Designing a minibinder against a DUF2017 domain-containing protein

A lone tryptophan stands among the aliphatic and mostly acidic polar side chains of a helical site on the target, a DUF2017 domain-containing protein from Microbacteriaceae. A 63-residue minibinder addresses this site with its first two helices and the loop between them. None of the binders here has been made or assayed; structures and outcomes alike are computed.

The target sequence, possibly one domain of the protein: MISFSKTDDGTLVGAFTSVEADIIADLAAQIAGMLDELAGARDDDPLFTSVGIGGSSTLHDDPAIARLLPDAYGGDPAAASEFRQLTERSLAARKVANARTVIETLARAEGALELTPAESQAWLRALSDIRLTIAARLGIEDDGDRGATEGDAALALHDLYDWLAYVTESLLDALDD

The starting binder: EDKAKFLKIAKEFLKIFPNPALVSALLFMILRRKYGLSEEEASKYVEYVKKEAKNFPDLDLNQ

The two are predicted to dock like this:
């Protein structure tokens, strides 16, 4: 059972089963891995790194990436291609850092998850990114699938999405109290 | 004891999340929450699916 609460000293505490923690950590790791290549932190070739290949100009090939980084490509493509690529790498790096915070806080948990205010914000942003990725991958099945109500696997993916929305809401509620 | 059903669910999950550890954790959570299985029963089905997934090369598609 997942829930967040605030302790007397203002620390947020989350109660997760080991399976729930594993699911969130693995989903965050997928976000980090997918975006690391775009952030340009993935190789030891100085020339390759200096040209910023991780900030690819064909960024809508993966619908999950397109949803995670829409503003980096939707601006003025003619006037600011270099600025657009730098903005994309900066946004991708921030999303990777948020995902890594989720992984690290879960790895250090011993019975209860404890979050500072900064870590709580990273969690909110990472959970939003995870939900966008799931939504994009559900949308990869086009109109012919009718997948929203078909089969136990499709229903389970919608349940996962709703569960992550519940986690997000629980965290927001604890922060507002 | 719907082993074939749960194996089919895992196969569909692997198409979307090509990470066997994530799929195993998702299957366990669904068996507990949606199907109401005990922790012991859910663990047994997850282990069965892990063994059978190795017998189906297409289940580990994202090499």
């Amino acid at each position: 059972m997942i829930s967040f609460s605030k302790t007397d000293d203002g620390t947020l505490v989350g109660a997760f089963t080991s399976v729930e923690a594993d699911i969130i950590a693995d989903l965050a790791a997928q976000i980090a891995g997918m975006l690391d290549e775009l952030a340009g932190a993935r190789d030891d070739d100085p020339l390759f790194t200096s040209v910023g290949i991780g900030g690819s100009s064909t960024l809508h090939d993966d619908p999950a990436i397109a949803r995670l980084l829409p503003d980096a490509y939707g601006g003025d493509p003619a006037a600011a291609s270099e600025f657009r690529q730098l903005t994309e790498r900066s946004l991708a790096a921030r999303k990777v850092a948020n995902a890594r915070t989720v992984i690290e806080t879960l790895a250090r948990a011993e019975g209860a998850l404890e979050l500072t205010p900064a870590e709580s914000q990273a969690w909110l942003r990472a959970l939003s990114d995870i939900r966008l990725t799931i939504a994009a991958r559900l949308g990869i099945e086009d109109d012919g699938d009718r997948g929203a109500t078909e089969g136990d696997a499709a229903l389970a993916l919608h349940d996962l999405y709703d569960w992550l929305a519940y986690v997000t809401e629980s965290l927001l509620d604890a922060l507002d109290d | 004891e719907d082993k074939a059903k749960f194996l089919k669910i895992a196969k569909e999950f692997l198409k979307i999340f090509p990470n066997p550890a994530l799929v195993s954790a998702l299957l366990f959570m669904i068996l507990r929450r949606k199907y109401g299985l005990s922790e012991e029963e859910a663990s047994k089905y997850v282990e069965y699916v892990k063994k059978e997934a190795k017998n189906f090369p297409d289940l580990d598609l994202n090499q």

Every mutation is in the binder. Each variant is built on and compared with the template, meaning the best design so far.

How would K to R at position 34 change the interaction with the target? It is predicted to strengthen it. On the binder's second helix, K34 only grazes the target's L155 and D159, whereas R34 rests against L155 and forms a salt bridge with D159. The charge is unchanged, so arginine's longer reach and broad guanidinium group probably make the difference. This variant becomes the template.

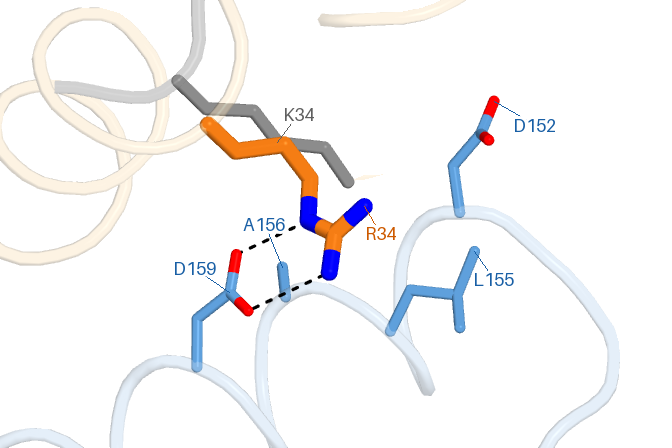
K to R at position 34 beside target L155 and D159, with the old side chain gray, the new one orange and target residues blue. Only one of the repeated predictions is pictured each time, with dashes for its possible hydrogen bonds; the text follows the consensus of the predictions, so the two can differ.

Tighter or looser binding after L to I at position 26 and I to V at position 30? Tighter, in the model. Both sit on the second helix and keep their partners: position 26 meets target I23 and L160, and position 30 meets target A156. The new shapes may fit this nonpolar patch more comfortably, but the contacts neither explain the gain nor assign it to one mutation. Both are carried forward.

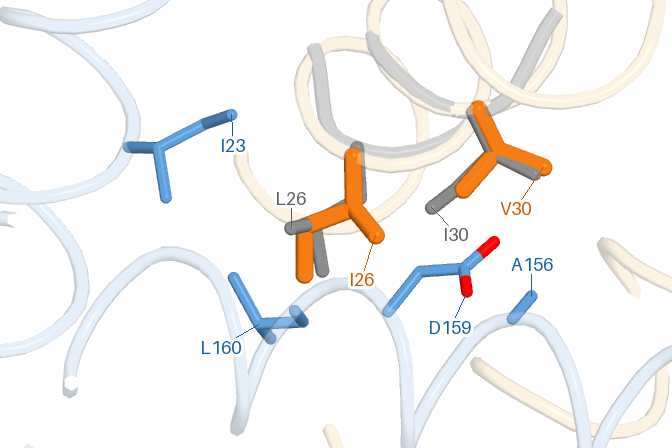
L to I at position 26 and I to V at position 30, with target I23, A156 and L160.

Does L to F at position 22, with L to M at position 37, make the binder bind better? No, predicted binding is far worse. On the second helix, F22 meets target I23, D26 and L27 just as leucine does, and binder R33 gains contact with the target's tryptophan, W163. Loop position 37 has no lasting target contact in either form. A poorly fitting ring at 22 is the likelier cause, though this pair cannot establish it. Neither mutation is kept.

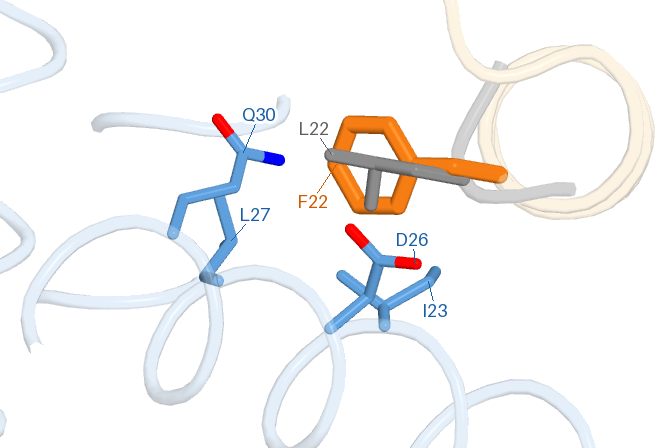
L to F at position 22, with target I23, D26 and L27.

What would F to W at position 13 and L to A at position 61 do to the interaction? They are expected to weaken it. On the first helix, W13 retains target A156 and L157 and hydrogen-bonds to the backbone of A153. Binder R33 reaches target W163, but binder I16 loses L157, suggesting that the larger ring disturbs neighboring packing. Loop position 61 has no stable target partner, although its effect cannot be separated. The template stays.

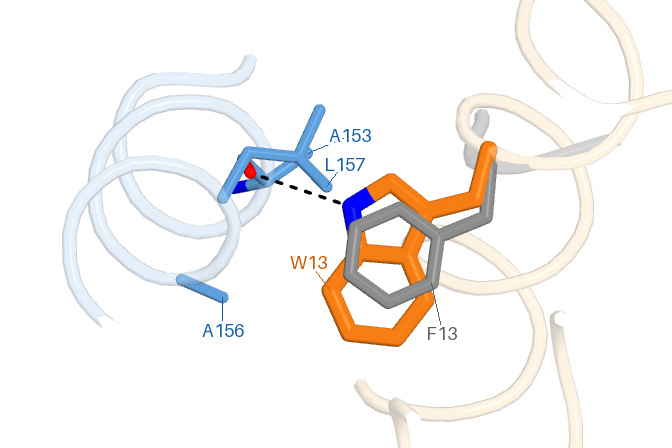
F to W at position 13, with target A153, A156 and L157.

Is binding tighter or looser after I to F at position 26 and D to V at position 58? Looser, by prediction. F26 adds target A156 to I23 and L160, while loop position 58 stays out of the interface. Binder I16 and F17 pick up contacts elsewhere, but binder F13, F17 and M29 lose target A153, L157 and L160, respectively. The ring may be displacing its neighbors, though it is not tested alone. Both mutations are dropped.

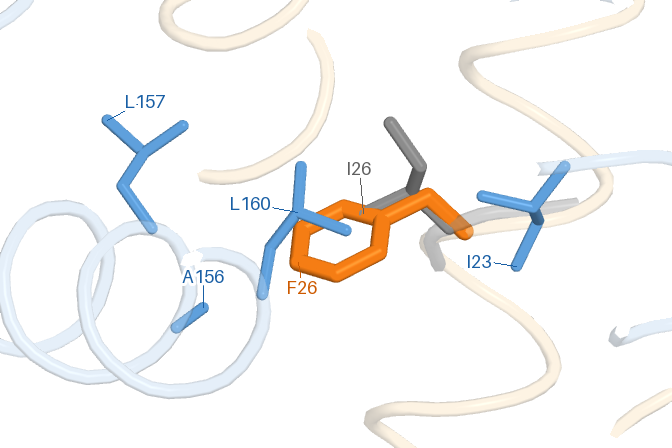
I to F at position 26, with target I23, A156 and L160.

Does I to K at position 16 improve binding? No, the modelled binding is worse. I16, on the first helix, lies against target R137 and L157; lysine loses L157 and only brushes R137. Trading a nonpolar side chain for a positive charge beside an arginine plausibly costs more than binder F17 recovers by touching target I134. The template keeps isoleucine.

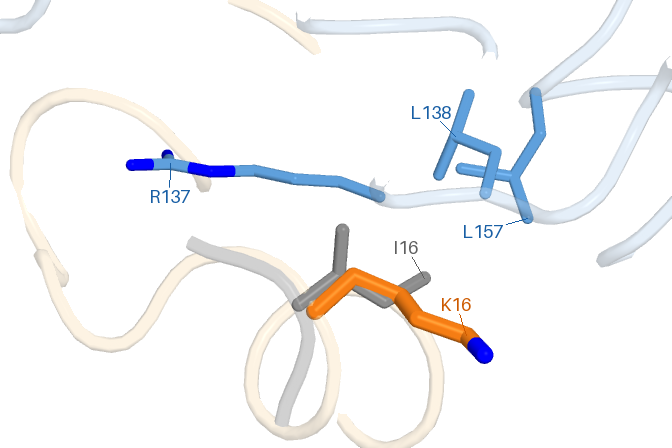
I to K at position 16, with target R137 and L157.

How would L to M at position 22 affect the interaction? It is predicted to weaken it greatly. Methionine keeps target D26 and L27 but loses I23, and a new contact between binder R33 and target W163 does not compensate. Since both side chains are hydrophobic, leucine's compact, branched shape seems to be what matters. L22 remains.

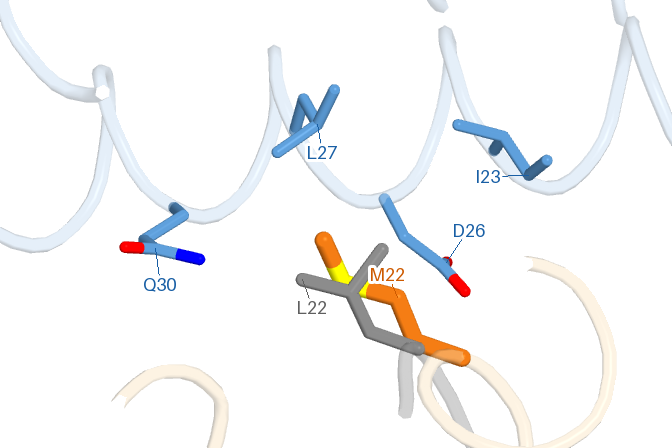
L to M at position 22, with target I23, D26 and L27.

Tighter or looser after M to V at position 29 and R to K at position 34? Far looser, as computed. In the template, M29 on the second helix spans target I23, L160 and W163, and R34 pairs with target D159. The variant cannot be placed reliably on the target, so its contacts are unknown. It undoes an earlier gain, and valine may be too short to replace methionine, but each mutation's share is uncertain. Neither is kept.

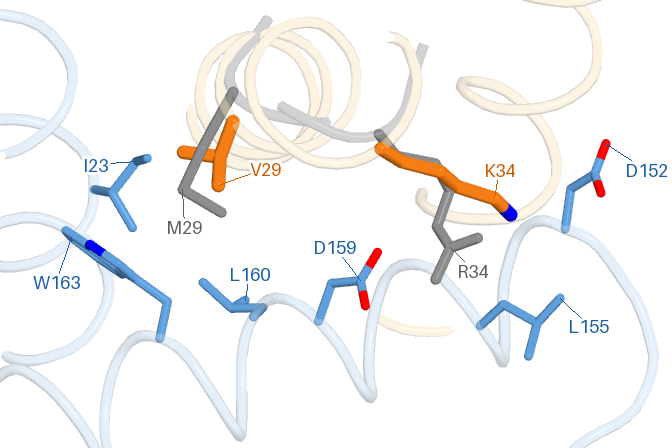
M to V at position 29 and R to K at position 34, with target I23, L155, D159, L160 and W163.

Do I to M at position 9 and M to F at position 29 help the binder hold the target? Yes, predicted binding goes up. On the first helix, M9 keeps target D152 but gives up A153. F29 retains target I23, L160 and W163, and binder R33 also settles against W163. An aromatic ring beside tryptophan is an appealing explanation, although neither mutation is isolated. Both enter the template.

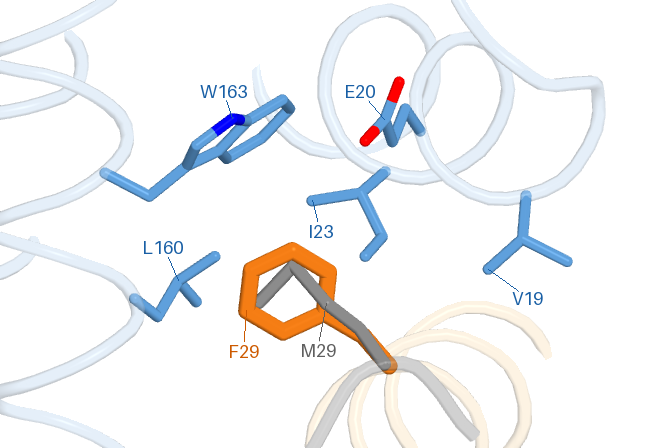
M to F at position 29, with target I23, L160 and W163.

How would L to F at position 22, on its own, change the interaction? It would weaken it sharply, according to the model. F22 still touches target I23, D26 and L27, but binder F17 loses L27 and binder A25 loses I23. The bulkier ring appears to hold its neighbors away from the target, supporting the earlier suspicion about this position. The template is unchanged.

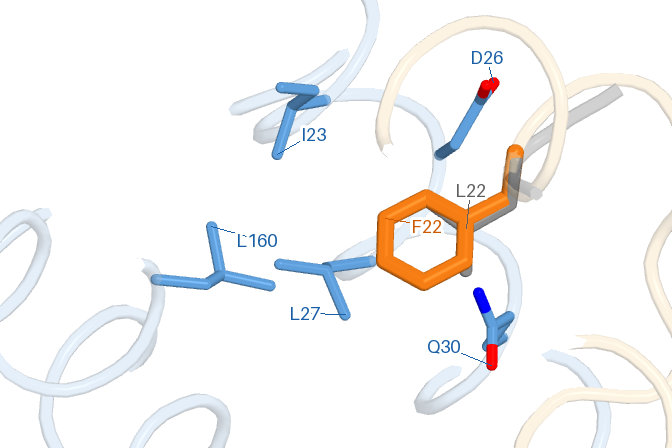
L to F at position 22, with target I23, D26, L27 and Q30.

Tighter or looser binding after A to K at position 25? Neither, really, in the prediction. On the second helix, alanine touches only target I23, while lysine adds target D22 and a salt bridge with D26. Binder F29 gains target E20, but binder I26 loses I23. The cost of immobilizing and partly desolvating a lysine may offset the new ion pair. The template keeps alanine.

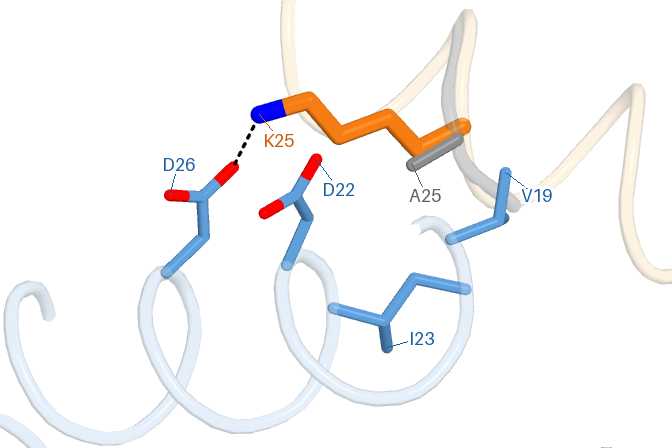
A to K at position 25, with target D22, I23 and D26.

Does R to F at position 33 make the binder bind better? No, it is predicted to bind worse. R33, on the second helix, lies against target W163. Phenylalanine loses that contact and scarcely reaches target E20, while binder I26 loses target I23. Arginine's flexible chain and flat, positive tip may suit a tryptophan in acidic surroundings better than a rigid, neutral ring does. R33 stays.

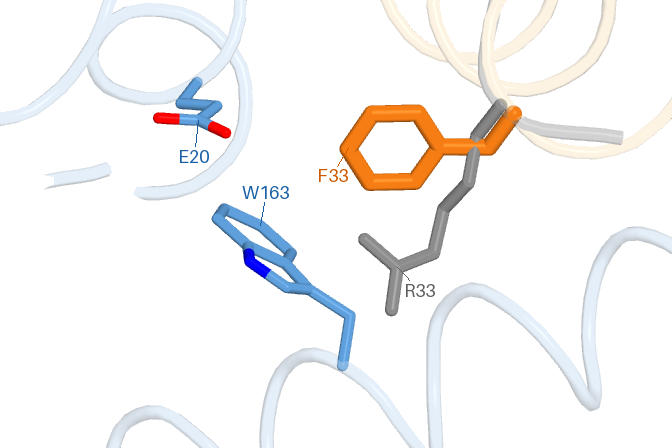
R to F at position 33, with target E20 and W163.

What would F to L at position 13 do to the interaction? It is expected to strengthen it. Leucine keeps target A153 and L157 and lets go of A156, while binder F17 gains target R137 and binder F29 gains target E20. A smaller side chain may let the surrounding interface settle, which also fits the poorer result of the variant containing W13. This becomes the template.

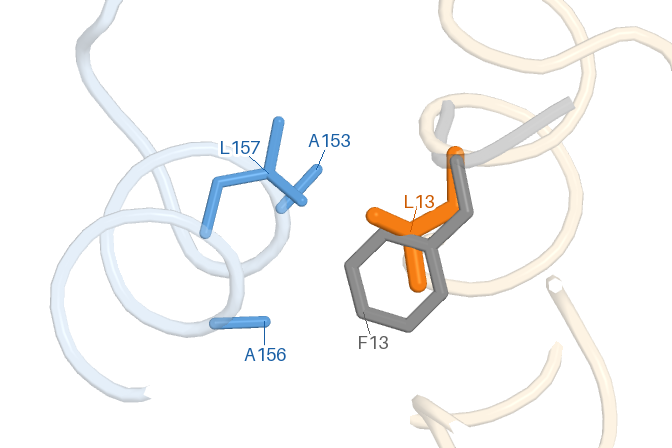
F to L at position 13, with target A153, A156 and L157.

Is binding tighter or looser with both L to F at position 22 and R to F at position 33? Much looser, by prediction. The template's L22 meets target I23, D26 and L27, and its R33 meets W163, but the variant has no dependable bound arrangement to compare. Each mutation is already unfavorable alone, and combining them brings no rescue. Both are discarded.

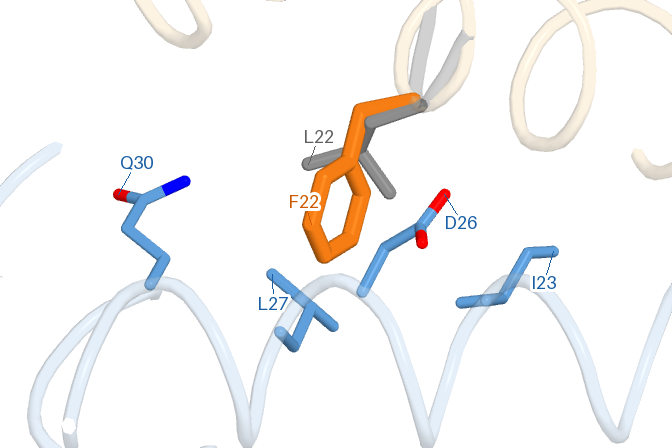
L to F at position 22, with the variant laid onto the template's pose beside target I23, D26 and L27.

Do K to R at position 8 and R to F at position 33 improve binding? No, computed binding falls. On the first helix, R8 makes a salt bridge with target D152 where lysine has no persistent partner. F33, however, leaves target W163, and despite some new contacts nearby, binder L13 and I16 lose target L157 and binder I26 loses I23. Any benefit of R8 seems outweighed, and its effect alone is unknown. The template stays.

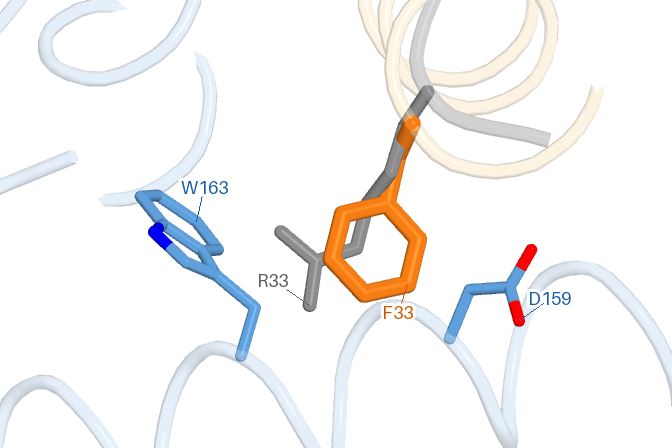
R to F at position 33, with target D159 and W163.

How would R to F at position 33 alone change the interaction, now that the template carries L13? It is predicted to weaken it greatly. F33 exchanges target W163 for M1 and D159, binder F29 shifts from target E20 to D159, and binder K5 forms a salt bridge with target D152. These contacts apparently cannot replace what arginine supplies, though they do not explain why the penalty is larger here. R33 is retained.

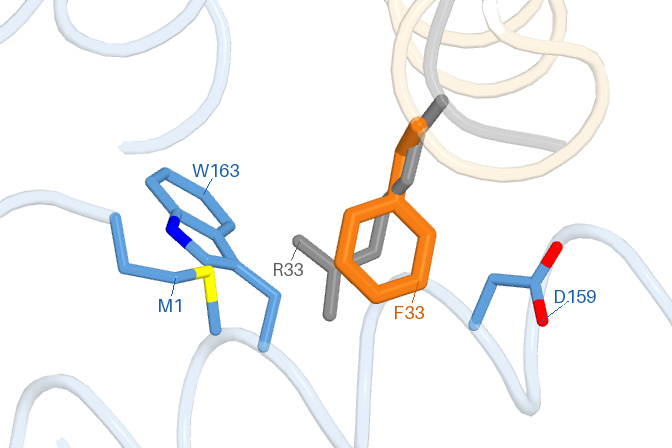
R to F at position 33, with target M1, D159 and W163.

Tighter or looser after F to H at position 28 and R to F at position 33? Looser, in the model. On the second helix, H28 touches target V19 as phenylalanine does, while F33 again leaves target W163 for D159. The loss is smaller than with F33 alone on this template, but the contacts give no clear reason, and histidine is not tested separately. Neither is carried forward.

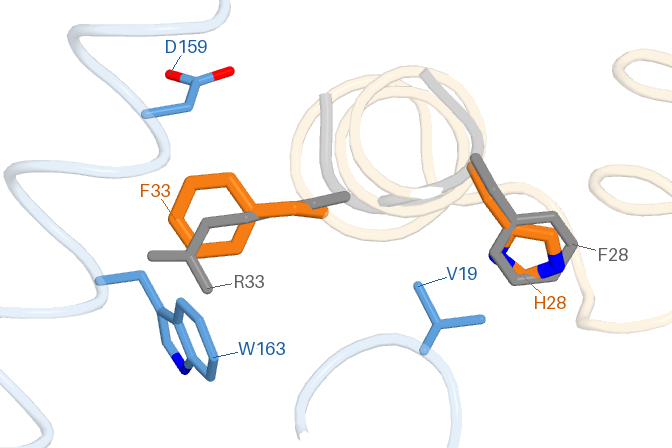
R to F at position 33 and F to H at position 28, with target V19, D159 and W163.

Do F to L at position 17 and F to I at position 29 make the binder bind better? No, predicted binding is far worse. From the loop, F17 reaches target L27, Q30, R137 and L157, of which leucine keeps only R137. I29 holds target I23 and W163 but swaps E20 for L160. Several binder residues gain target A156, while binder L22 and I26 lose I23 and L22 also loses D26. Removing both rings may shift the binder across the site, with neither mutation separately accountable. Both are rejected.

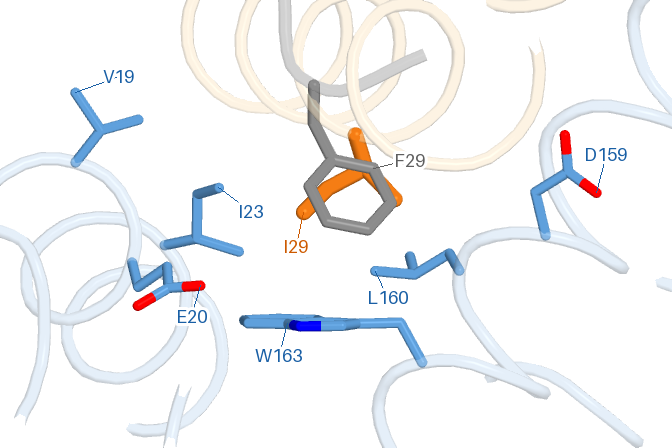
F to I at position 29, with target E20, I23, L160 and W163.

The best design overall is the template reached with F to L at position 13. It differs from the start by carrying M9, L13, I26, F29, V30 and R34, is predicted to bind far better, and has a confidently modelled interface.

Its sequence: EDKAKFLKMAKELLKIFPNPALVSAILFFVLRRRYGLSEEEASKYVEYVKKEAKNFPDLDLNQ

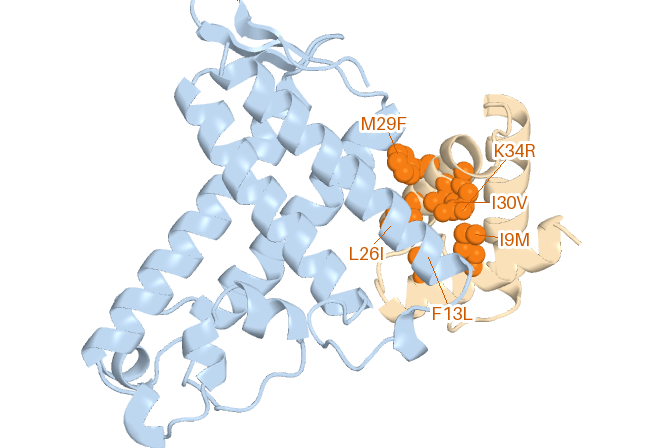
The whole final complex, with the target pale blue, the binder pale orange and side chains that differ from the start as orange spheres.

Against this target, the predictions favor a hydrophobic core of carefully sized side chains. Binder position 22 prefers leucine against target I23, D26 and L27. Position 13 prefers leucine against target A153 and L157, and position 16 prefers isoleucine to lysine beside target R137 and L157. Paired mutations give less direct support to binder I26 and V30 over target I23, L160 and A156, to M9 near target D152, and to aromatic rings at 17, which bridges target helices, and 29, beside target W163.

At the edge of that core, the predictions favor arginine at binder position 33 against target W163 and at 34 paired with target D159. They disfavor phenylalanine or methionine at 22, lysine at 16 and phenylalanine at 33, and, more tentatively, bigger rings at 13, a ring at 26 and smaller side chains at 17 or 29. An extra salt bridge is no guarantee of better predicted binding, so the packing already in place is worth protecting first.